# Reading a Minibinder Interface: Two Helices, a Loop and a Charged Strand Surface

The target is a VPDSG-CTERM sorting domain-containing protein from a Verrucomicrobiota bacterium; the sequence shown may be one domain of it. The binder is a 71-residue helical minibinder. Structures and outcomes alike are computed, not measured: each effect comes from comparing how a structure prediction model rates the interfaces.

Target sequence: MKTTIFSALAAGVLLLGGASASAIPYAHDYEVFSIEQSLVEYLSKDGRATYSGSFNILDQGFDPECMEIFKVELKFRFKDDSSSDGKEKVTITLDSSPLVSSLELTSGGWTTVARTYTSGTILDLLSDGILNYTVTAEKGDFKLKEAKLYVKAKRTCVPDNGTTLVLLGTGLVTLVGLQRRFAA

Starting design: RYVREIRRAYRIFKATGNPEMFENFMRRMKQRLRQIEQENGPNDEVDDAENEMDDLEEEYERIMREMRRQQ

A model of the two together, with the target as the first chain:
Amino acid sequence: MKTTIFSALAAGVLLLGGASASAIPYAHDYEVFSIEQSLVEYLSKDGRATYSGSFNILDQGFDPECMEIFKVELKFRFKDDSSSDGKEKVTITLDSSPLVSSLELTSGGWTTVARTYTSGTILDLLSDGILNYTVTAEKGDFKLKEAKLYVKAKRTCVPDNGTTLVLLGTGLVTLVGLQRRFAA
Amino acid sequence: RYVREIRRAYRIFKATGNPEMFENFMRRMKQRLRQIEQENGPNDEVDDAENEMDDLEEEYERIMREMRRQQ
């Protein structure tokens, strides 16, 4: 039961979502999409050498037809617990594009691979809302602890769906109002 | 900066045995760090804090298992 500390953290994320809703009058001229994956993937050149994962921002409301990505931030965190003199090496590939090849990890510690993109292939790969990745142990063993994606996109279409959001918002306000009438 | 706050919270937990206070602090700090990273991009101070928090959570879980087993 490892456990459930991460589950409590997920509940904290939901509470943040509620606070973000209180900032609705603070509309940005862009949208932010974020995915944080807490991983416990042990990788070893001589054992399980490759982990394949994916980021999908479509579930957060990214619309490929009406949004244009202009900034992407990627981050991977690795922990090497096993040897201070080992030369562990990792390769990270995003779909078909290498991010790092045979990168040496910090022995007995943490290594972070972070990249910020404002143009180029990664934005094109994410244009459909999905970015697949692989992490490969080229030498030694280590843990993949986290994969993060942050995306900023601007709207390029007239927001015809604004009426739908207003109707949903009106429905929620109506439900709250009915609840207060019955609680009195 | 953040690492110092995290280590202080952990020292308070070890001195008082109050797990709720530490768990609330860790939850709030993770939210704070997430917002900073989303607004400002990659940040070494955030990275160091996330690494420290993961290390301390592993030790915290071990301590909490030991305490429950002895009861």

## How the starting design sits

The binder lays helix 2, helix 3 and the loop between them against target strands rich in lysine and arginine. From helix 2, binder Glu37 forms salt bridges with target Lys75 and Lys148 and a hydrogen bond with target Tyr150. Nearby, binder Arg34 pairs with target Glu36, and binder Gln38 rests against Tyr150. In the loop, binder Pro42 touches target Ala114.

Helix 3 carries a row of acids. Binder Asp47 and Glu50 reach target Lys75, and Glu50 also pairs with Arg77 and Lys148. Further along, binder Asp54 pairs with Arg77, Asp55 with Lys79 and Glu58 with Lys145, while target Trp110 lies against Asn51, Asp54 and Asp55. This design is the first baseline. Each step makes one mutation in the current baseline.

## The acidic row and the start of the helix 2 contact

The first step takes aspartate 47 to asparagine, on helix 3. Predicted binding by this variant surpasses that of the baseline. Aspartate 47 forms a salt bridge with target Lys75 and packs against Thr112; asparagine keeps the Thr112 contact and meets Lys75 through a hydrogen bond instead. Binder Glu37 and Glu50 already supply negative charge to Lys75, so a neutral side chain may ease repulsion among crowded acids. Asparagine 47 joins the baseline.

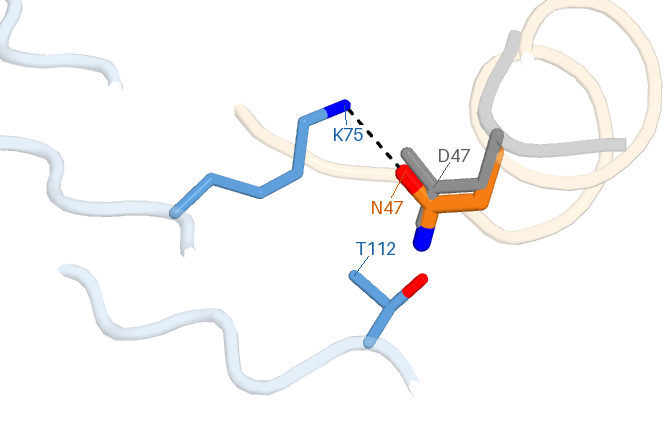
Aspartate 47 to asparagine near target Lys75 and Thr112, with the old side chain in gray, the new one in orange and target residues in blue. These views use one predicted model apiece and draw its polar contacts as dashes; the text counts only contacts that most of the models share.

Next comes glutamate 58 to aspartate, further along helix 3. With it in place, predicted binding stays level. In the current baseline, glutamate 58 has no steady target contact, and aspartate makes only a marginal one with target Lys145. The charge is the same and the side chain slightly shorter, which plausibly leaves little to change. The baseline stands.

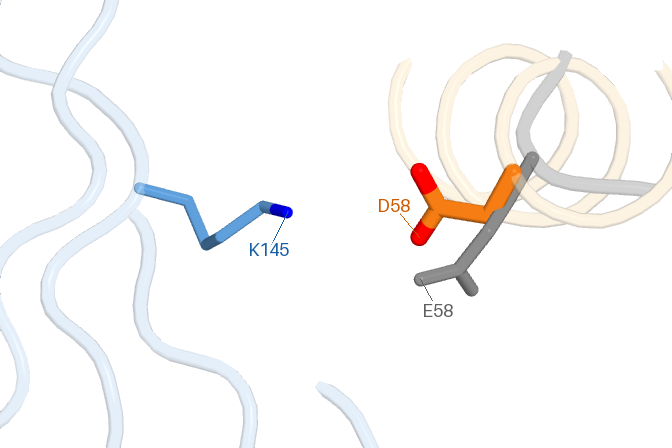
Glutamate 58 to aspartate, shown with target Lys145.

On helix 2, the mutation is arginine 34 to glutamate. Against the target, this form is predicted to perform worse than the baseline. Arginine 34 packs against target Glu36 and forms a salt bridge with it; glutamate 34 has no steady target contact. Two negative charges repel, which probably explains the lost pairing. The baseline keeps arginine.

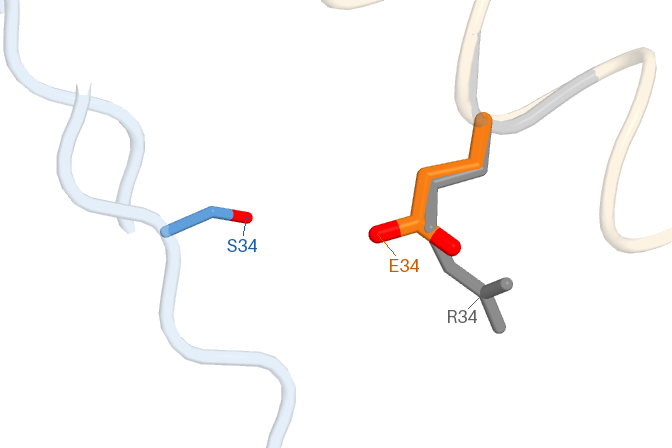
Arginine 34 to glutamate, with the old binder laid onto the new pose and target Ser34 drawn.

The same position then changes from arginine 34 to valine, which, compared with the baseline, is predicted to preserve affinity for the target. The salt bridge with target Glu36 disappears, leaving slight contact with Glu36 and Tyr150. Together with the glutamate result, this suggests that losing the positive charge is tolerable here, whereas reversing it is not. The baseline is unchanged.

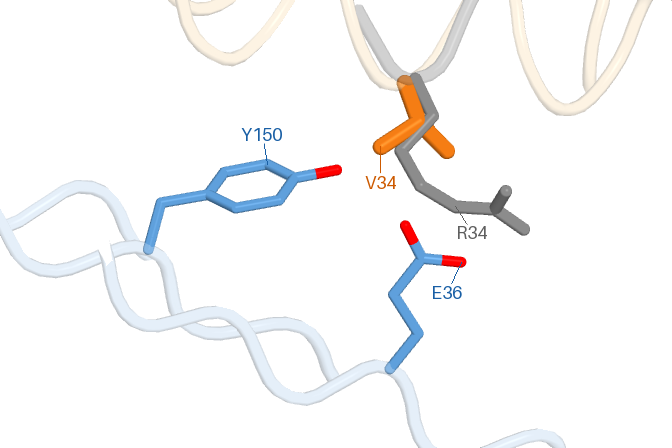
Arginine 34 to valine beside target Glu36 and Tyr150.

One turn along helix 2, the mutation is glutamate 37 to serine. The modeled complex suggests that it greatly loosens binding relative to the baseline. Glutamate 37 holds salt bridges with target Lys75 and Lys148, plus a hydrogen bond and packing with Tyr150. The serine model gives no trustworthy placement, so its contacts cannot be read. Serine is short and uncharged, so it cannot replace the two salt bridges, a likely part of the loss. Glutamate 37 stays.

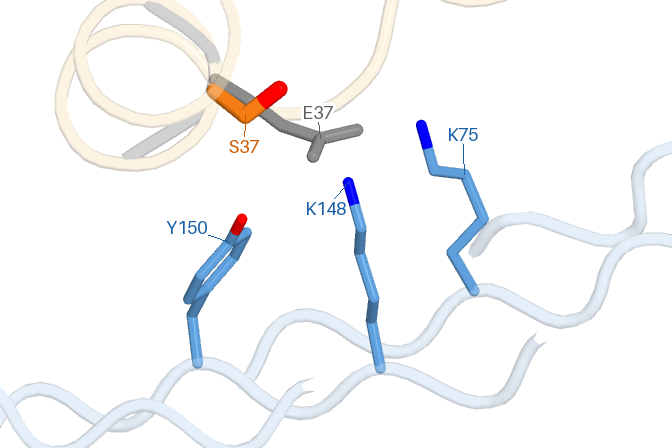
Glutamate 37 to serine, with the variant laid onto the earlier design's pose near target Lys75, Lys148 and Tyr150.

## The end of helix 2 and the center of helix 3

The neighboring mutation is glutamine 38 to isoleucine. Predicted binding by this variant exceeds that of the baseline. Both side chains pack against target Val32 and Tyr150. With isoleucine, the residue's backbone also hydrogen-bonds to target Lys152, while binder Pro42 loses its packing against target Glu73. A greasy side chain probably suits Val32 and the Tyr150 ring better than a polar one. Isoleucine 38 enters the baseline.

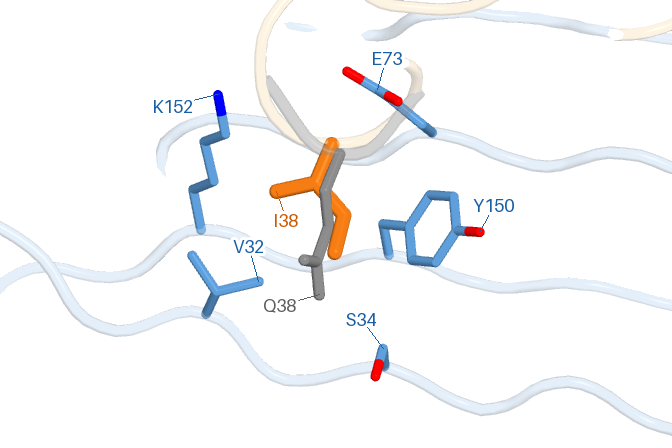
Glutamine 38 to isoleucine among target Val32, Ser34, Glu73, Tyr150 and Lys152.

At the center of helix 3, glutamate 50 changes to lysine. With this mutation in place, predicted binding falls sharply. Glutamate 50 forms salt bridges with target Lys75, Arg77 and Lys148, although it also sits near the like-charged Glu146. No reliable pose emerges for the lysine form. A positive side chain would face three positive partners, so repulsion is the likely problem. The baseline retains glutamate.

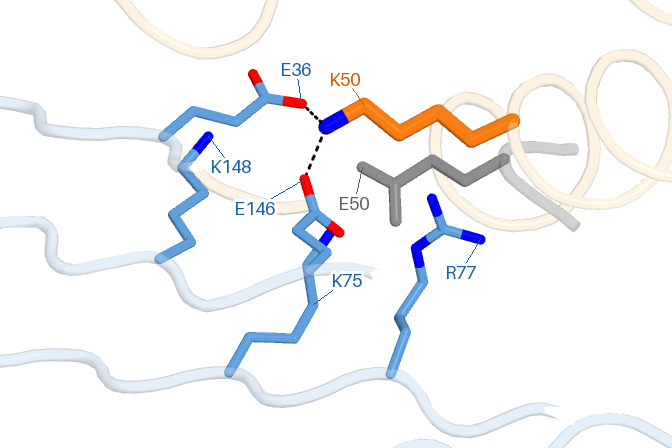
Glutamate 50 to lysine, with target Glu36, Lys75, Arg77, Glu146 and Lys148 drawn.

Further along helix 3, the mutation is aspartate 55 to proline. Against the target, this form is predicted to perform far worse than the baseline. Aspartate 55 forms a salt bridge with target Lys79 and both hydrogen-bonds to and packs against Trp110; the proline model leaves the interface uncertain. Proline removes the charge and also tends to disrupt helices, so this step cannot separate the two effects. It is not carried forward.

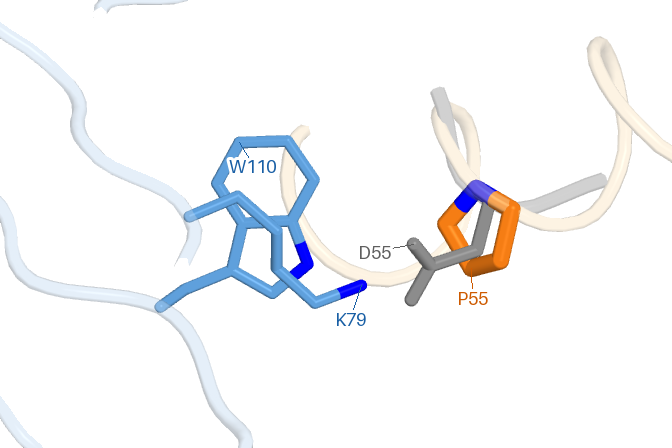
Aspartate 55 to proline, with the variant laid onto the earlier design's pose near target Lys79 and Trp110.

The same residue next goes from aspartate 55 to isoleucine, which, compared with the baseline, is predicted to reduce affinity for the target severely. Again, the model settles on no dependable arrangement. Isoleucine lacks proline's helix-breaking backbone but shares its lack of charge, so losing the polar partner for Lys79 and Trp110 is a plausible common cause. Aspartate 55 remains.

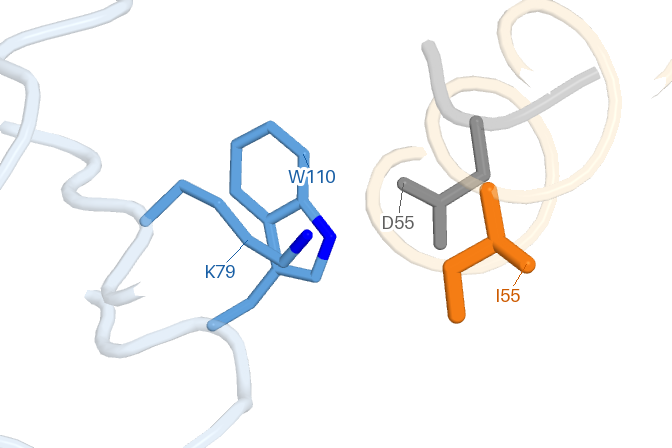
Aspartate 55 to isoleucine near target Lys79 and Trp110.

## The loop and the outer positions

In the loop between the helices, proline 42 becomes phenylalanine. The modeled complex suggests that this mutation tightens binding relative to the baseline. Proline 42 packs only against target Ala114, whereas phenylalanine reaches Glu73, Leu74, Lys75, Ala114 and Tyr150. Its larger aromatic side chain offers more surface for packing, a likely benefit. The binder's pose also shifts, so the gain may not come from this side chain's contacts alone. Phenylalanine 42 joins the baseline.

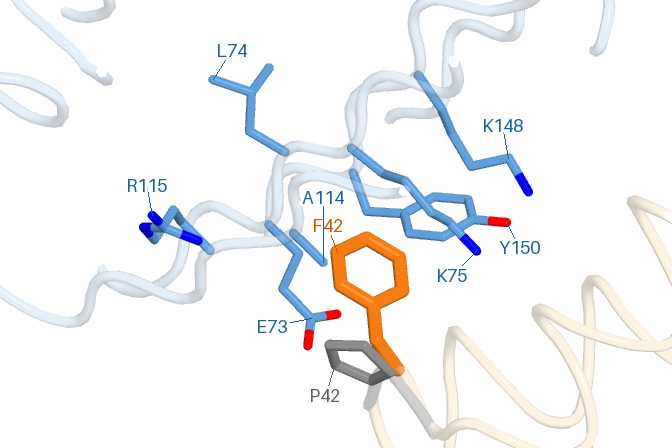
Proline 42 to phenylalanine, with the old binder laid onto the new pose and target Glu73, Leu74, Lys75, Ala114, Arg115, Lys148 and Tyr150 drawn.

Back on helix 2, the mutation is isoleucine 36 to alanine. Predicted binding by this variant resembles that of the baseline. Neither side chain has a steady target contact, so trimming this one plausibly costs the interface little. The baseline does not change.

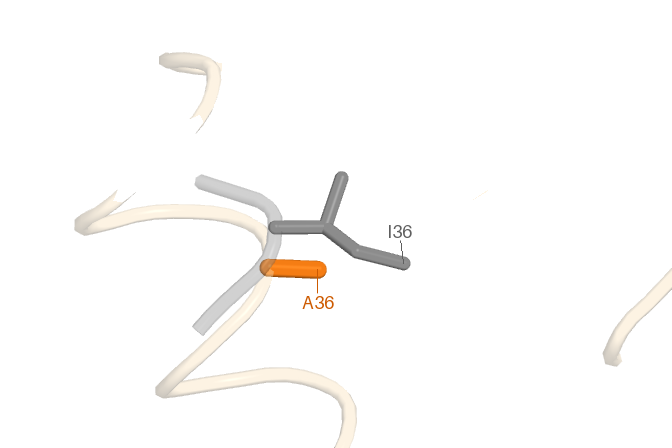
Isoleucine 36 to alanine, with no target residue close enough to be drawn.

Toward the end of helix 3, arginine 68 changes to alanine. With this mutation in place, predicted binding holds level. Arginine 68 packs against target Met1; the much smaller alanine has no steady contact, and the pose shifts. That single edge contact appears to contribute little. Arginine stays in the baseline.

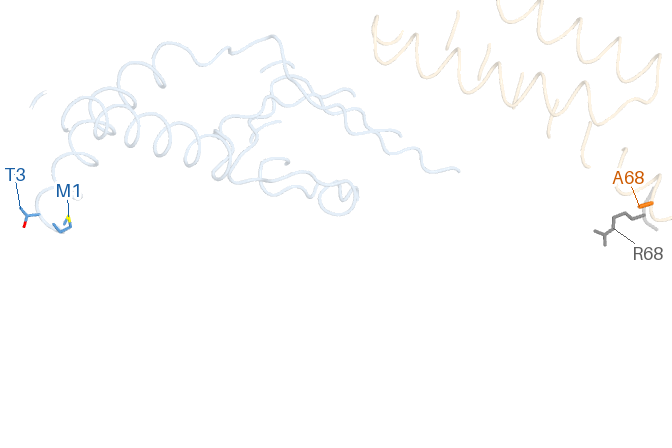
Arginine 68 to alanine near target Met1 and Thr3.

Glutamate 58 to aspartate now returns, in a changed baseline. Against the target, this form is predicted to perform on a par with the baseline. This time glutamate 58 does form a salt bridge with target Lys145, and aspartate forms it too. Preserving the negative charge probably matters more here than the small difference in length. Glutamate is kept.

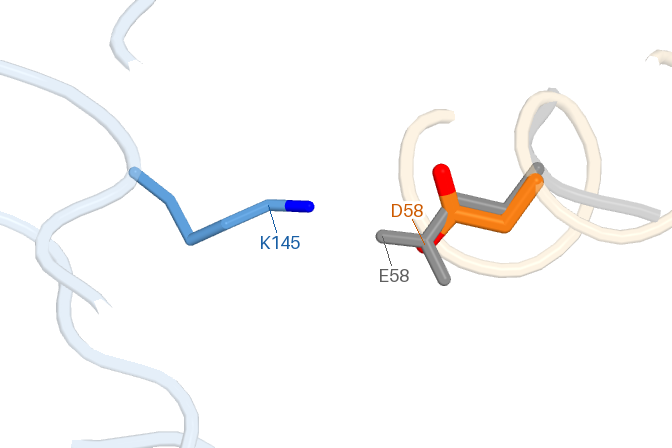
Glutamate 58 to aspartate in the later baseline, with target Lys145.

Nearby on helix 3, the mutation is glutamate 61 to lysine, which, compared with the baseline, is predicted to preserve affinity for the target. The charge reverses, but neither side chain makes a steady target contact, which fits the level result even though the pose shifts. The baseline carries on with glutamate.

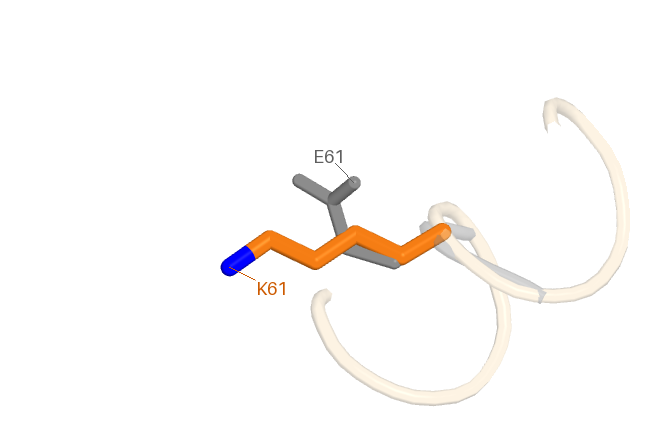
Glutamate 61 to lysine, with the old binder laid onto the new pose and no target residue close enough to be drawn.

Near the start of helix 2, asparagine 24 becomes methionine. The modeled complex suggests that this does not change binding relative to the baseline. Neither residue has a steady target contact, and the pose shifts. Added greasy bulk seems to find no firm partner here. Asparagine remains.

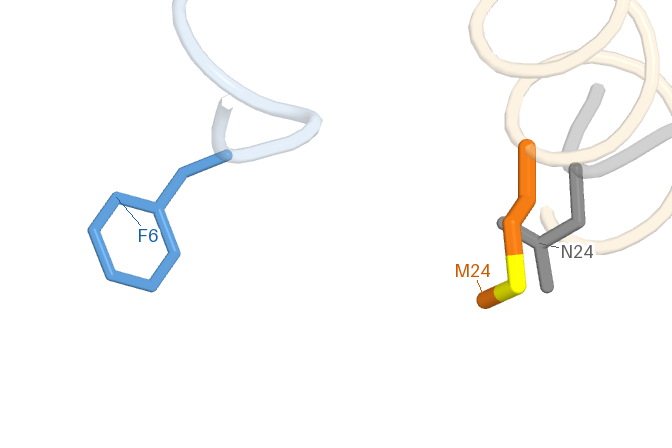
Asparagine 24 to methionine, shown with target Phe6.

## Return to the charged core

Arginine 34 on helix 2 now changes to lysine. Predicted binding by this variant matches that of the baseline. Both side chains pack against target Glu36 and Tyr150. The arginine has a salt bridge with Glu36; the lysine has a hydrogen bond to target Ser34 instead. Both are long and positive, which plausibly makes them interchangeable. Arginine stays.

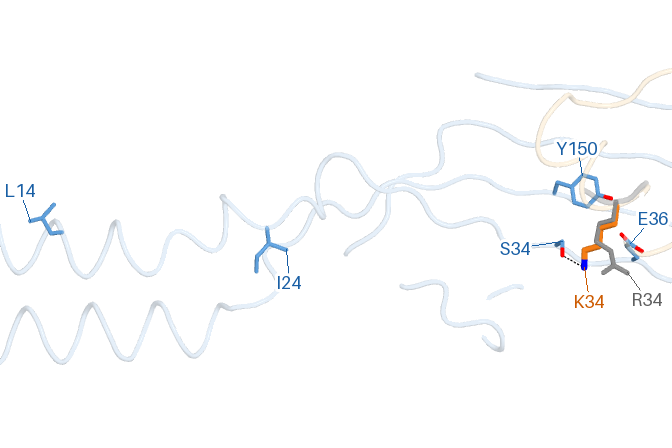
Arginine 34 to lysine among target Leu14, Ile24, Ser34, Glu36 and Tyr150.

On helix 3, aspartate 54 becomes tyrosine. With this mutation in place, predicted binding remains level. Aspartate 54 pairs with target Arg77 and packs against Trp110. Tyrosine gives up the salt bridge but packs against Arg77, Trp110 and Glu146 and hydrogen-bonds to Glu146. Binder Asn47 also gains hydrogen bonds to target Arg77 and Thr112. Aromatic packing may offset the lost charge, but the extra contacts bring no predicted gain. The baseline keeps aspartate.

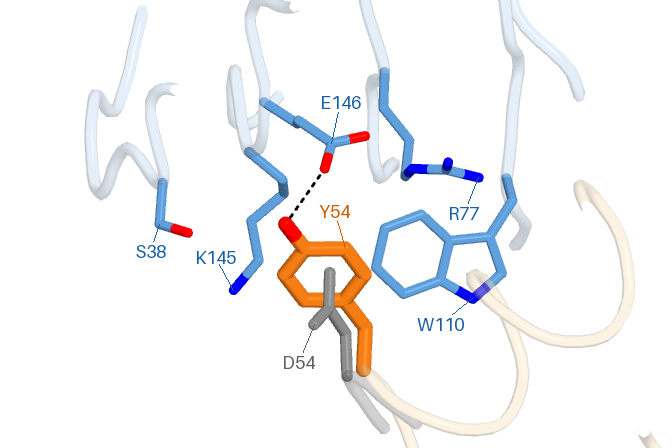
Aspartate 54 to tyrosine near target Ser38, Arg77, Trp110, Lys145 and Glu146.

The next mutation is glutamate 37 to glycine, on helix 2. Against the target, this form is predicted to perform far worse than the baseline. The salt bridges with target Lys75 and Lys148 and the hydrogen bond to Tyr150 vanish, leaving faint contact with Tyr150. The pose shifts, and binder Phe42 gains packing against Lys148, without rescuing the prediction. Like serine, glycine cannot supply the missing negative charge. Glutamate 37 stays.

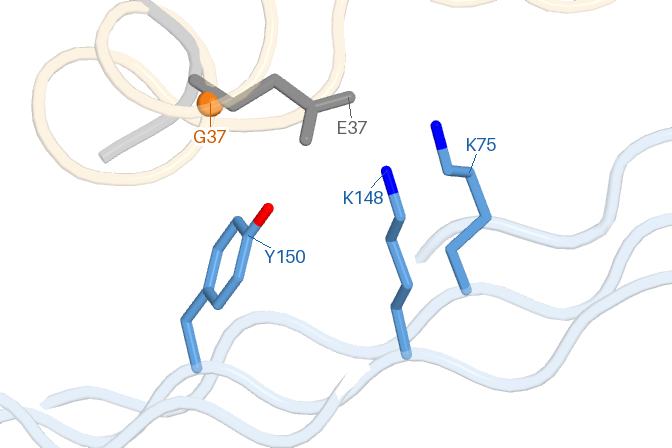
Glutamate 37 to glycine beside target Lys75, Lys148 and Tyr150.

## The final interface

The best design overall is the baseline carrying asparagine 47, isoleucine 38 and phenylalanine 42. It is predicted to bind far better than the starting design, with a confident modeled interface.

Final design: RYVREIRRAYRIFKATGNPEMFENFMRRMKQRLRQIEIENGFNDEVNDAENEMDDLEEEYERIMREMRRQQ

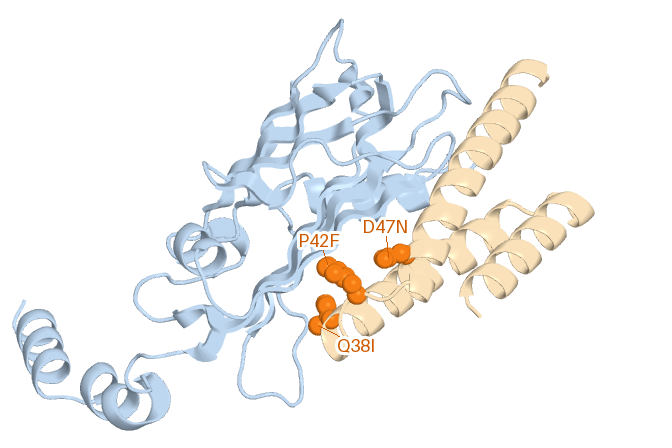
The whole final complex, with the target in pale blue, the binder in pale orange and the side chains that differ from the start as orange spheres.

## What this target wants from a binder

The predictions favor negative charge against the target's lysines and arginines, placed selectively. Position 37 favors glutamate, since both serine and glycine are predicted to be far worse. Position 55 favors aspartate over proline or isoleucine. At position 50, keep glutamate and avoid lysine; a neutral residue there is untested. Position 58 accepts either acid. More acid is not always better, though: position 47 favors asparagine, and position 54 tolerates tyrosine in place of aspartate.

Around target Val32 and Tyr150, the predictions favor greasy isoleucine at position 38. In the loop, they favor a broad aromatic side chain at position 42, with some doubt about the cause because the pose moves too. Position 34 accepts arginine, lysine or valine, but glutamate is best avoided opposite target Glu36.

Positions 24, 36, 61 and 68 look permissive to the single changes tried, so they offer little leverage on predicted affinity. The broader lesson is to protect the acids at 37, 50 and 55 first, then improve the packing around them.